# Side-chain chemistry at a nanobody interface with a PsbP domain

The site on this bacterial PsbP C-terminal domain-containing protein poses a mixed chemical problem. Nonpolar side chains on its strands and helix lie beside glycine-rich loops, with lysines, arginines and aspartates scattered among them. A binder has to cover the greasy surface without burying charges or backbone polar groups that are left with no partner.

Target sequence: MKRTIAALLCMMLGTGCATAYSLVEPRRAPIGDLYTVEPQIPWSAAKAGKMELWTVDGPALQAIRFINGLTDGDALFGGRDKEKRPKFRKAMTPTEIMEFVVDSLASSGLQKVEATNLRPEPFGDVPGFRFEMRFVYGGGLEGQGLVVGAVAKEKLYLIMYTGARAHYYAKHEEDVERLVRSVRMQ

Starting nanobody (VHH): QVQLVESGGGSAQPGGSLRLSCAVSGSIFFLFSMGWFRQAPGKQRELVARINSFSGFTNYADSVKGRFTISRDNGWNTVYLQSNSLKPEDSAVYYCNVAGEGSSSLEEYDYWGQGTQVTVSS

Predicted structure:
């Protein structure tokens, strides 16, 4: 089953048969070692380290990023300038976590990164937080984002949805909202 | 294992065009530079163009600005170099490069293709 679906994804993406993407079917799926989610539509997924990325239209247009358990001192994103990358600290408040995410996105090259509407929101049955973002990609394309997350067992868990504001973000925004509400801790 | 496969090289006349492609297979790394370097005989390898996969920012060597355009597909599986207004001094072996790290990882990745020859008649 997954071999046939992987071959279709390879052909649908217009590349050779070897691809990093696999199909996520619209049924409950584990995220890392702590929680599950239930997508409402199929997604293409890729994993690297503590991050899992889901997309429908390609991550250049929109993507969900699952950040699966940053520990004290971990950066959100990799990069060549290890000393200047923002780092998570386990004692950070939600405001400090929001600033950490904004700083991490800015250091990745996104411009005019702004966060708004930070507020408490349960992450499954664990206390959590939620905020929204706006930013500009390097080519001037306006972007938008949603972040939900929590600190559990001294690790940071995030679900980050980003995409091009004009069309691709809104296209799957309702599906992402349902996915976020479906978080179930394990 | 990441593999990079270049295509689209070959011969051109001065003023002509070539489109280089680099297919990226294996594991995808989410914050990385994709790009092209070139090396002419007896010279050091030099940057031609790069694009950041996440942000879309591009950098070009001064010698190719306005003539070459780098891009990537929406899935981050292929990087392209559209090489217009070719000059004899553009003749070189062109190498695809993917460099960067995965999310929250301290790993650094620096992968190179085998190269594709571009030859512009003098």
């Amino acid at each position: 089953m997954k071999r046939t679906i992987a071959a279709l994804l390879c052909m649908m993406l217009g590349t050779g048969c070897a691809t990093a993407y696999s199909l996520v079917e619209p049924r409950r799926a584990p995220i890392g070692d702590l929680y599950t989610v239930e997508p409402q539509i199929p997604w293409s997924a890729a994993k690297a380290g503590k991050m899992e990325l889901w997309t429908v239209d390609g991550p250049a247009l929109q993507a969900i990023r699952f950040i699966n358990g940053l520990t004290d001192g971990d950066a959100l994103f990799g990069g060549r300038d290890k000393e200047k990358r923002p780092k998570f600290r386990k004692a950070m408040t939600p405001t400090e976590i929001m600033e950490f995410v904004v700083d991490s996105l800015a250091s990745s090259g996104l411009q005019k990164v702004e966060a708004t509407n930070l507020r408490p929101e349960p992450f499954g049955d664990v206390p959590g937080f939620r905020f929204e973002m706006r930013f500009v990609y390097g080519g001037g394309l306006e972007g938008q984002g949603l972040v939900v997350g929590a600190v559990a067992k001294e690790k940071l868990y995030l679900i980050m949805y980003t995409g091009a504001r004009a069309h691709y973000y809104a296209k799957h925004e309702e599906d992402v909202e349902r996915l976020v509400r479906s978080v179930r801790m394990q | 294992q990441v593999q990079l496969v270049e295509s689209g090289g070959g011969s051109a006349q001065p003023g002509g065009s070539l489109r280089l492609s680099c297919a990226v297979s294996g594991s995808i790394f989410f914050l990385f530079s994709m790009g092209w370097f070139r090396q002419a005989p007896g010279k050091q390898r030099e940057l031609v163009a790069r694009i950041n996969s996440f942000s879309g920012f591009t950098n070009y060597a001064d010698s190719v600005k306005g003539r070459f355009t780098i891009s990537r597909d929406n899935g981050w599986n292929t990087v392209y170099l559209q090489s217009n207004s070719l000059k004899p001094e553009d003749s070189a072996v062109y190498y695809c490069n993917v460099a960067g790290e995965g999310s929250s990882s301290l790993e650094e990745y620096d992968y190179w293709g085998q190269g594709t020859q571009v030859t512009v008649s003098s």

Every structure and effect described here is computed, and none has been confirmed by experiment. Residues are numbered sequentially along each chain, not by an antibody scheme. Each mutant is made from, and compared with, the best design so far, called the reference.

## The CDR loops and the target's glycine-rich surface

In silico, Glu101Gly with Leu106Phe in CDR3 should leave affinity about the same, so the starting design remains the reference. Binder Glu101 lies against target Gly78 and Gly79, hydrogen bonds to the Gly79 backbone and forms a salt bridge with Arg85. Neither new residue makes a steady contact, which suggests that these interactions are dispensable.

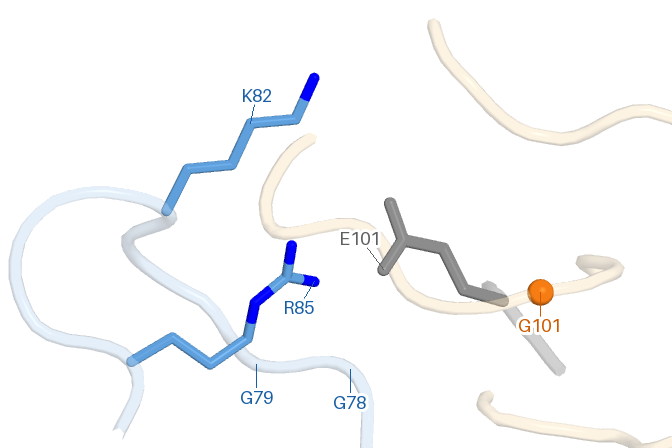
Glu101Gly near target Gly78, Gly79 and Arg85, with the old side chain gray, the new one orange and target residues blue. Each close-up shows one of several predicted models, with close polar atoms joined by dashes; the text follows the consensus of the predictions, so the two can differ.

Gly26Tyr in CDR1 with Phe57Asn in CDR2 is predicted to disfavor binding. Binder Gly26 only grazes target Thr19 and Ala20, while Phe57 rests on target Gly109, Gln111 and Gly138. The mutant cannot be placed reliably, and either replacement could be responsible.

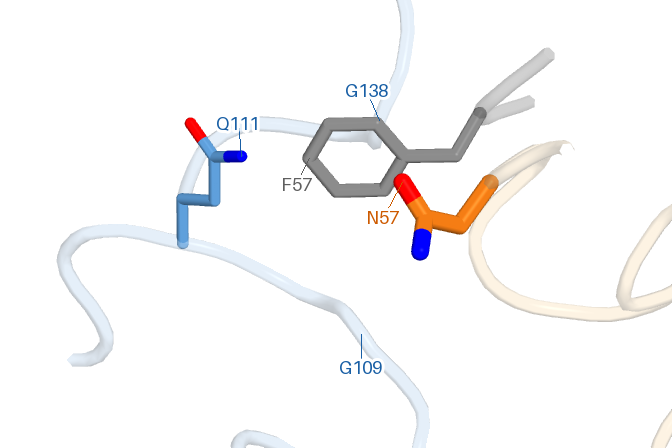
Phe57Asn beside target Gly109, Gln111 and Gly138.

With Leu106Asp, predicted affinity is greatly diminished versus the reference. The leucine only brushes target Lys82 and Arg85. An acid might seem to suit those neighbors, yet no dependable pose emerges, and the contacts do not explain the loss.

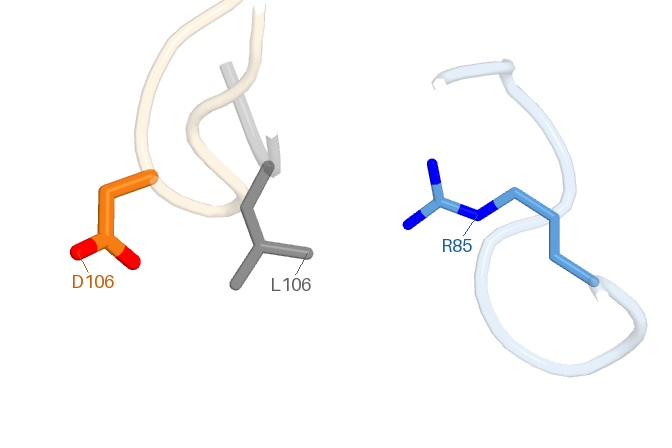
Leu106Asp laid onto the reference pose, near target Arg85.

The Glu101Leu mutant's computed affinity probably sinks far below the reference, and its position on the target is uncertain. Leucine keeps much of glutamate's bulk but cannot pair with target Arg85 or the Gly79 backbone, so it may shield polar groups from water without compensating them.

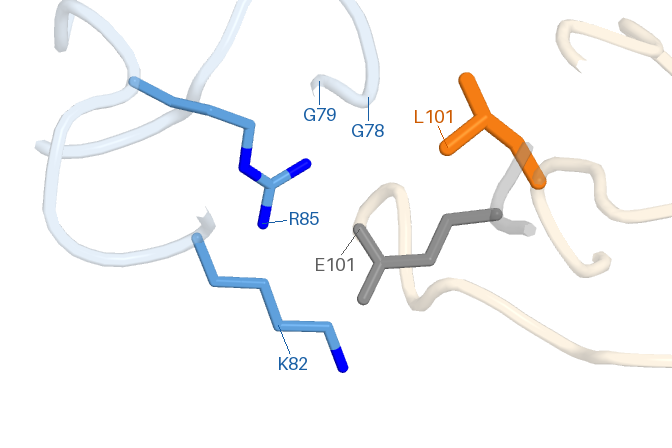
Glu101Leu beside target Gly78, Gly79, Lys82 and Arg85.

For the binder carrying Ser55Pro, modelled association is strongly disfavored relative to the reference. This CDR2 serine sits against target Gly109 and Leu110 and shares a backbone hydrogen bond with Gly138. Proline lacks an amide hydrogen and restricts the backbone, either of which could explain why no convincing complex forms.

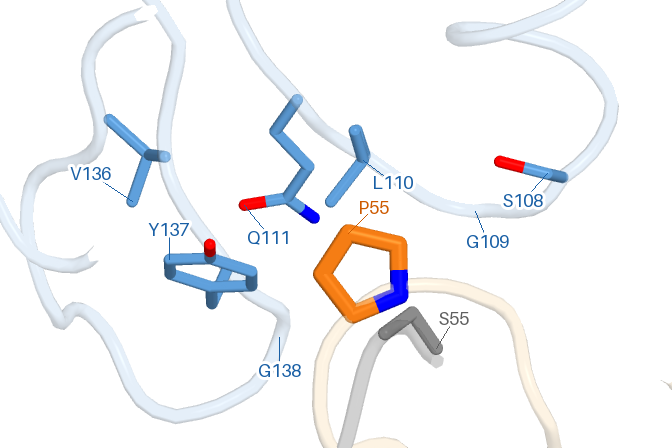
Ser55Pro laid onto the reference pose, near target Gly109, Leu110 and Gly138.

In silico, Phe57Ile should lower affinity. Isoleucine still meets target Gly109 and Gly138 but not Gln111, and binder Glu101 loses its packing and hydrogen bond with target Gly79. A branched aliphatic side chain may fit this surface less well than the flat ring.

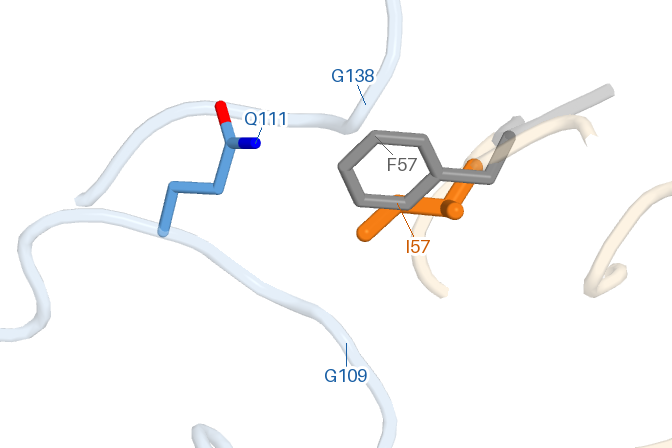
Phe57Ile against target Gly109, Gln111 and Gly138.

Phe54Trp with Ser55Tyr in CDR2 is expected to disfavor binding heavily. Binder Phe54 nestles among target Arg65, Phe77, Leu105 and Leu110, a largely nonpolar patch suited to a phenyl ring. The mutant has no trustworthy pose, perhaps because one or both larger side chains crowd the patch.

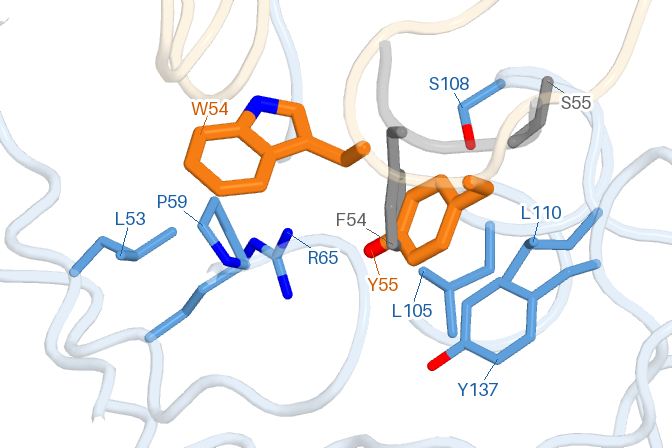
Phe54Trp and Ser55Tyr among target Arg65, Leu105, Leu110 and Tyr137.

With Glu101Ser, predicted affinity is roughly retained, and the reference stands. Serine only skims target Gly78, Gly79 and Arg85. Binder Phe30 and Phe32 gain contact with target Glu52 and Gly79 respectively, while binder Ile28 and Phe57 lose packing. A small residue again appears acceptable in place of the salt bridge.

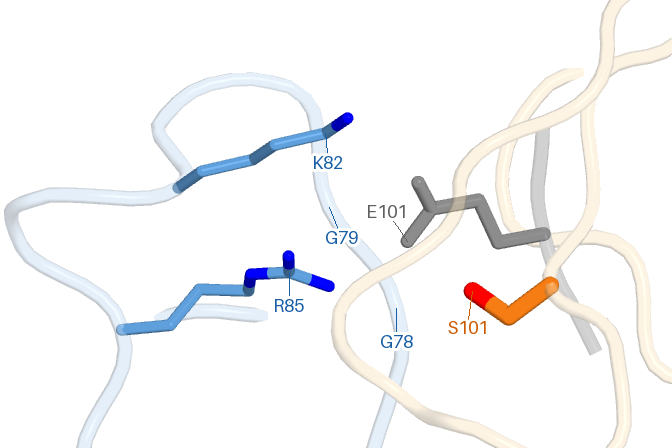
Glu101Ser near target Gly78, Gly79 and Arg85.

The modelled affinity of the mutant pairing Gly26Phe with Ile28Thr probably falls below the reference. Binder Ile28 ordinarily leans on target Ala20, but this mutant has no reliable placement. Both aromatic replacements of Gly26 accompany losses, hinting at a need for space or flexibility, though neither is tested alone.

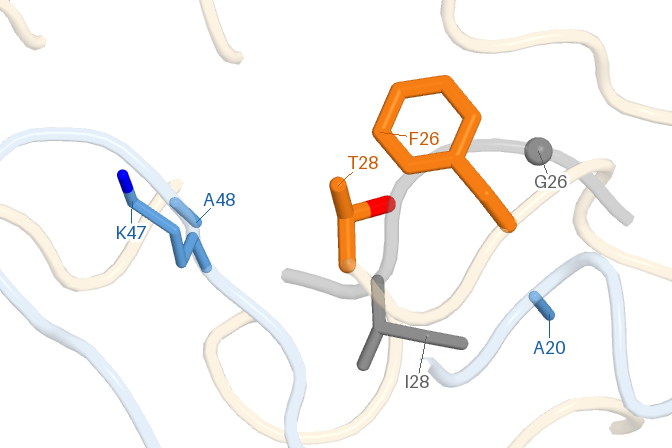
Gly26Phe and Ile28Thr near target Ala20, Lys47 and Ala48.

For the binder carrying Glu101Pro, computed association is far less favorable than for the reference, with no settled pose. Since glycine and serine are tolerated, losing the salt bridge to target Arg85 is an unlikely explanation. Proline more plausibly distorts CDR3 where it meets the target loop.

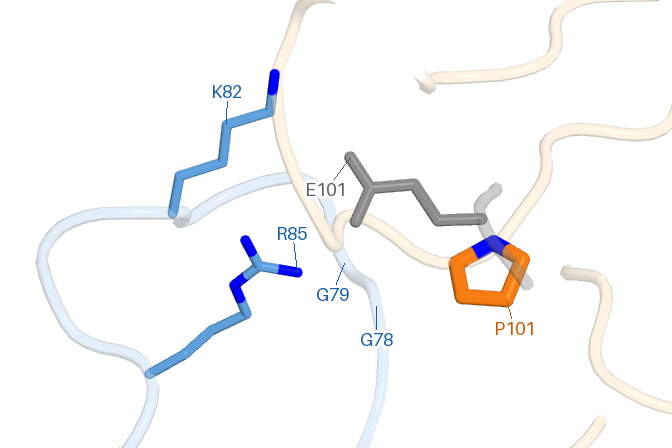
Glu101Pro laid onto the reference pose, beside target Gly78, Gly79 and Arg85.

## CDR1 on the strands and CDR2 by the helix

In silico, Phe30Leu with Asn52Phe should not appreciably alter affinity, and the pair is not kept. Binder Phe30 covers target Ala46, Lys47, Met51 and Leu53, of which leucine retains only Ala46. The pose shifts, with binder Phe52 meeting target Arg80 and binder Glu107 forming a salt bridge with target Arg85. Gains and losses may cancel.

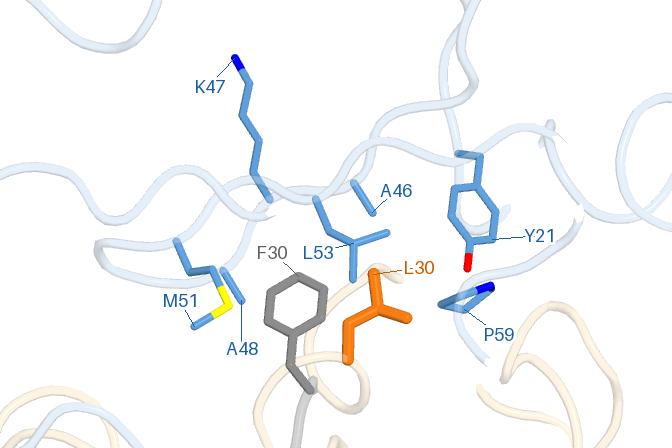
Phe30Leu by target Ala46, Lys47, Met51 and Leu53.

Phe57Ser in CDR2 is predicted to favor binding, and this mutant becomes the reference. Serine keeps only the contact with target Gly109. Binder Ile28 moves from target Ala20 to Ala48, and binder Ser104 bonds to the target's Ala75 backbone, although Glu101 loses its bond to target Gly79. Given the loss with isoleucine, a small polar residue may let the loops settle better; the earlier asparagine result is confounded by Gly26Tyr.

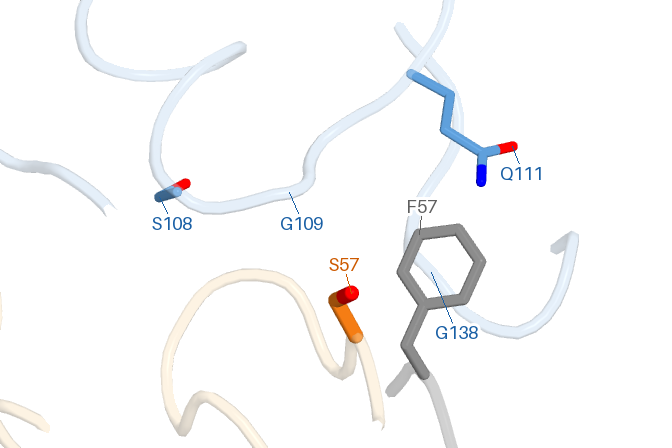
Phe57Ser beside target Ser108, Gly109, Gln111 and Gly138.

With Ile28Phe and Ser55Trp, expected affinity drops sharply versus the new reference, and no credible pose remains. In the reference, binder Ile28 touches target Ala48, while Ser55 hydrogen bonds to the backbones of target Ser108 and Gly138. Tryptophan probably cannot fit so close an approach, though Ile28Phe may contribute.

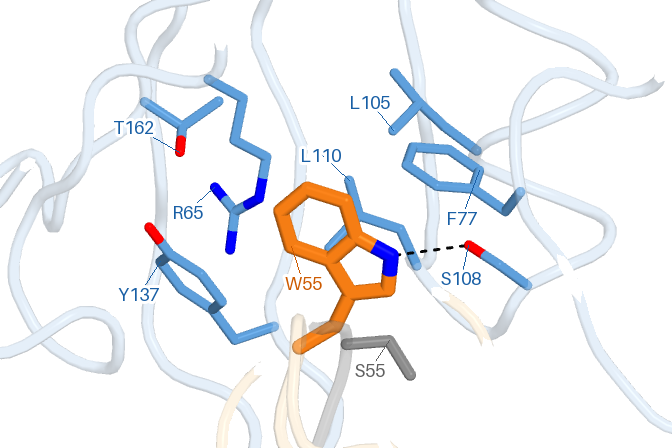
Ser55Trp among target Leu105, Ser108, Leu110 and Tyr137.

## The target's exposed backbone and neighboring strands

The predicted affinity of the mutant combining Asn52Asp and Ser103Gln probably rises above the reference, and both replacements carry forward. Binder Asp52 settles against target Ser108, which asparagine only grazes. Where Ser103 makes glancing contacts, Gln103 lies against target Lys50, Ala75 and Phe77 and hydrogen bonds to the backbones of Lys50, Ala75 and Leu76.

In the shifted pose, binder Ser57 bonds to the backbone of target Gly109, and Glu101 gains a backbone bond with target Gly79 and a salt bridge with Arg85. Glutamine's longer reach is an attractive explanation, but neither replacement is isolated.

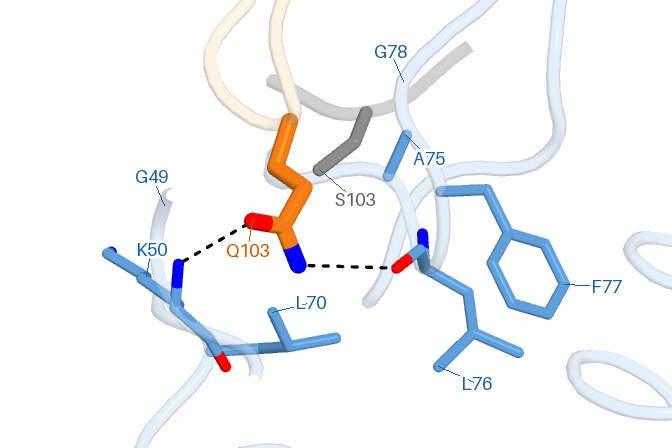
Ser103Gln against target Lys50, Ala75, Leu76 and Phe77.

For the binder carrying Ser55Asp and Gly100Pro, modelled association is much weaker than for the reference, and the pose is unresolved. Aspartate may press a charge against backbone carbonyls around target Ser108. Proline may also constrain CDR3, where Gly100 lightly touches target Gly79 and Arg80.

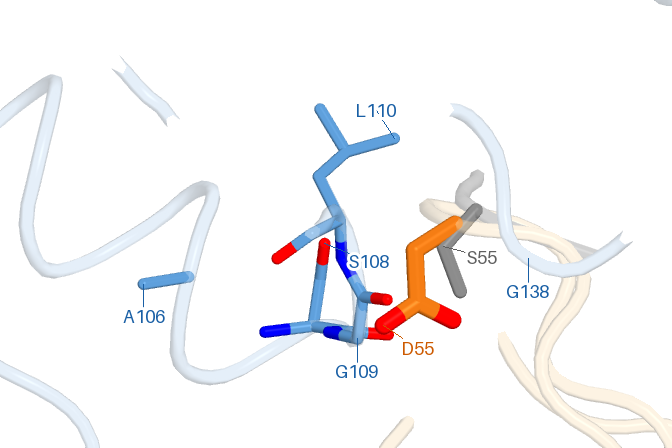
Ser55Asp laid onto the reference pose, near target Ser108, Gly109 and Gly138.

In silico, Phe32Met with Gly100Ile should reduce affinity. Methionine meets target Gly78 more firmly than the ring does, while isoleucine finds no steady partner. Binder Glu101 gains contacts with target Gly78 and Gly79, but CDR1 loses interactions with target Lys47 and Tyr21. Loosening CDR1 may outweigh the gains.

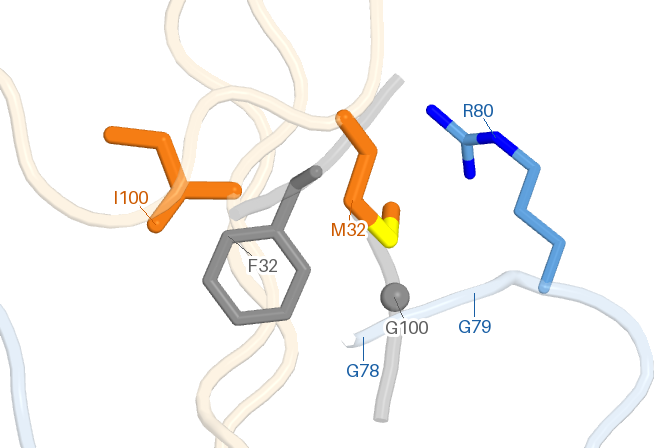
Phe32Met and Gly100Ile near target Gly78, Gly79 and Arg80.

Ser27Ile in CDR1 with Ser105Trp in CDR3 is computed to disfavor binding severely. Unlike the nearly free Ser105, tryptophan spreads over target Gly49, Lys50, Met51, Leu70 and Asp74 and bonds to the Ala75 backbone. However, Ile27 lacks the serine's hydrogen bond to the backbone of target Lys47, the pose shifts, and binder Phe29 leaves target Ala20 and Tyr21. The new packing apparently does not repay the disturbance.

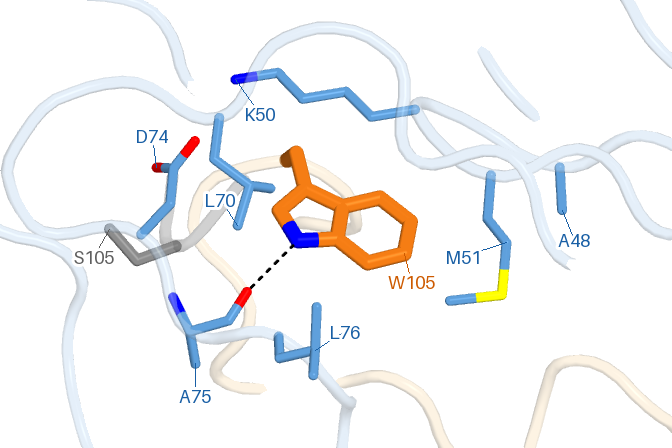
Ser105Trp near target Lys50, Met51, Leu70 and Asp74, with the old binder laid onto the new pose.

With Phe30Leu and Glu108Ser, predicted affinity improves over the reference, and both are kept. Leucine gives up target Met51 but holds Ala46, Lys47, Ala48 and Leu53, more than it manages in the earlier mutant with Asn52Phe. Binder Leu31 gains a backbone hydrogen bond with target Gly78, and Phe54 reaches target Thr162. Binder position 108 has no steady contact before or after, but removing its charge could matter indirectly, so the credit cannot be assigned.

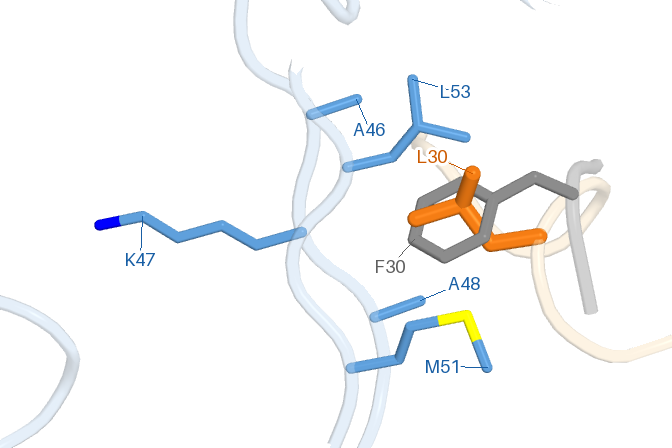
Phe30Leu against target Ala46, Lys47, Ala48 and Leu53.

## The whole interface

The best design carries Phe30Leu, Asn52Asp, Phe57Ser, Ser103Gln and Glu108Ser. It is predicted to bind far better than the starting nanobody, and its interface is modelled with confidence.

Final sequence: QVQLVESGGGSAQPGGSLRLSCAVSGSIFLLFSMGWFRQAPGKQRELVARIDSFSGSTNYADSVKGRFTISRDNGWNTVYLQSNSLKPEDSAVYYCNVAGEGQSSLESYDYWGQGTQVTVSS

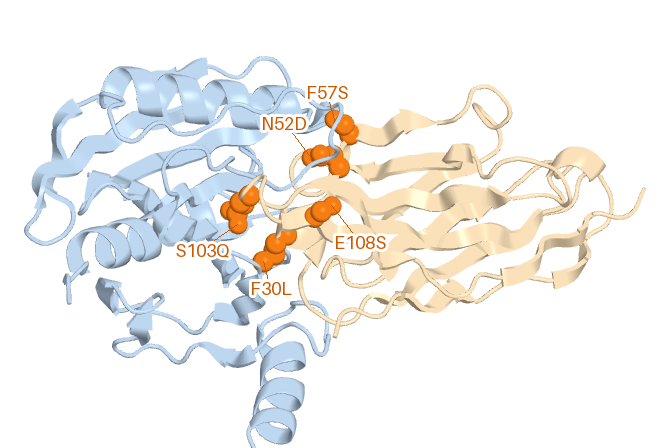
The final complex, with the target pale blue, the binder pale orange and side chains that differ from the start as orange spheres.

The predictions favor a binder that combines moderate nonpolar packing with hydrogen bonds to the target's backbone. In CDR2, that means Phe54 in the patch around target Phe77, Leu105 and Leu110, with small polar serines at binder positions 55 and 57. Every mutant that replaces Ser55 fares far worse, although only proline is tested alone.

In CDR1, the favored design has a hydrophobic residue at position 30 over target Ala46 and Leu53, and Ser27 bonded to the backbone of target Lys47. In CDR3, Gln103 offers an amide to the target's backbone and is best retained with its CDR2 companion Asp52, just as Leu30 is with binder Ser108. Binder position 101 accepts glutamate and, in the starting background, serine or glycine.

The predictions argue against proline at binder positions 55 and 101, leucine at 101, isoleucine at 57 and aspartate at 106. Paired replacements also suggest caution about enlarging binder Gly26 or Gly100. No mutant that introduces an aromatic ring improves on its reference, so the computed preference is for side chains that fit closely and satisfy the target's backbone without adding much bulk.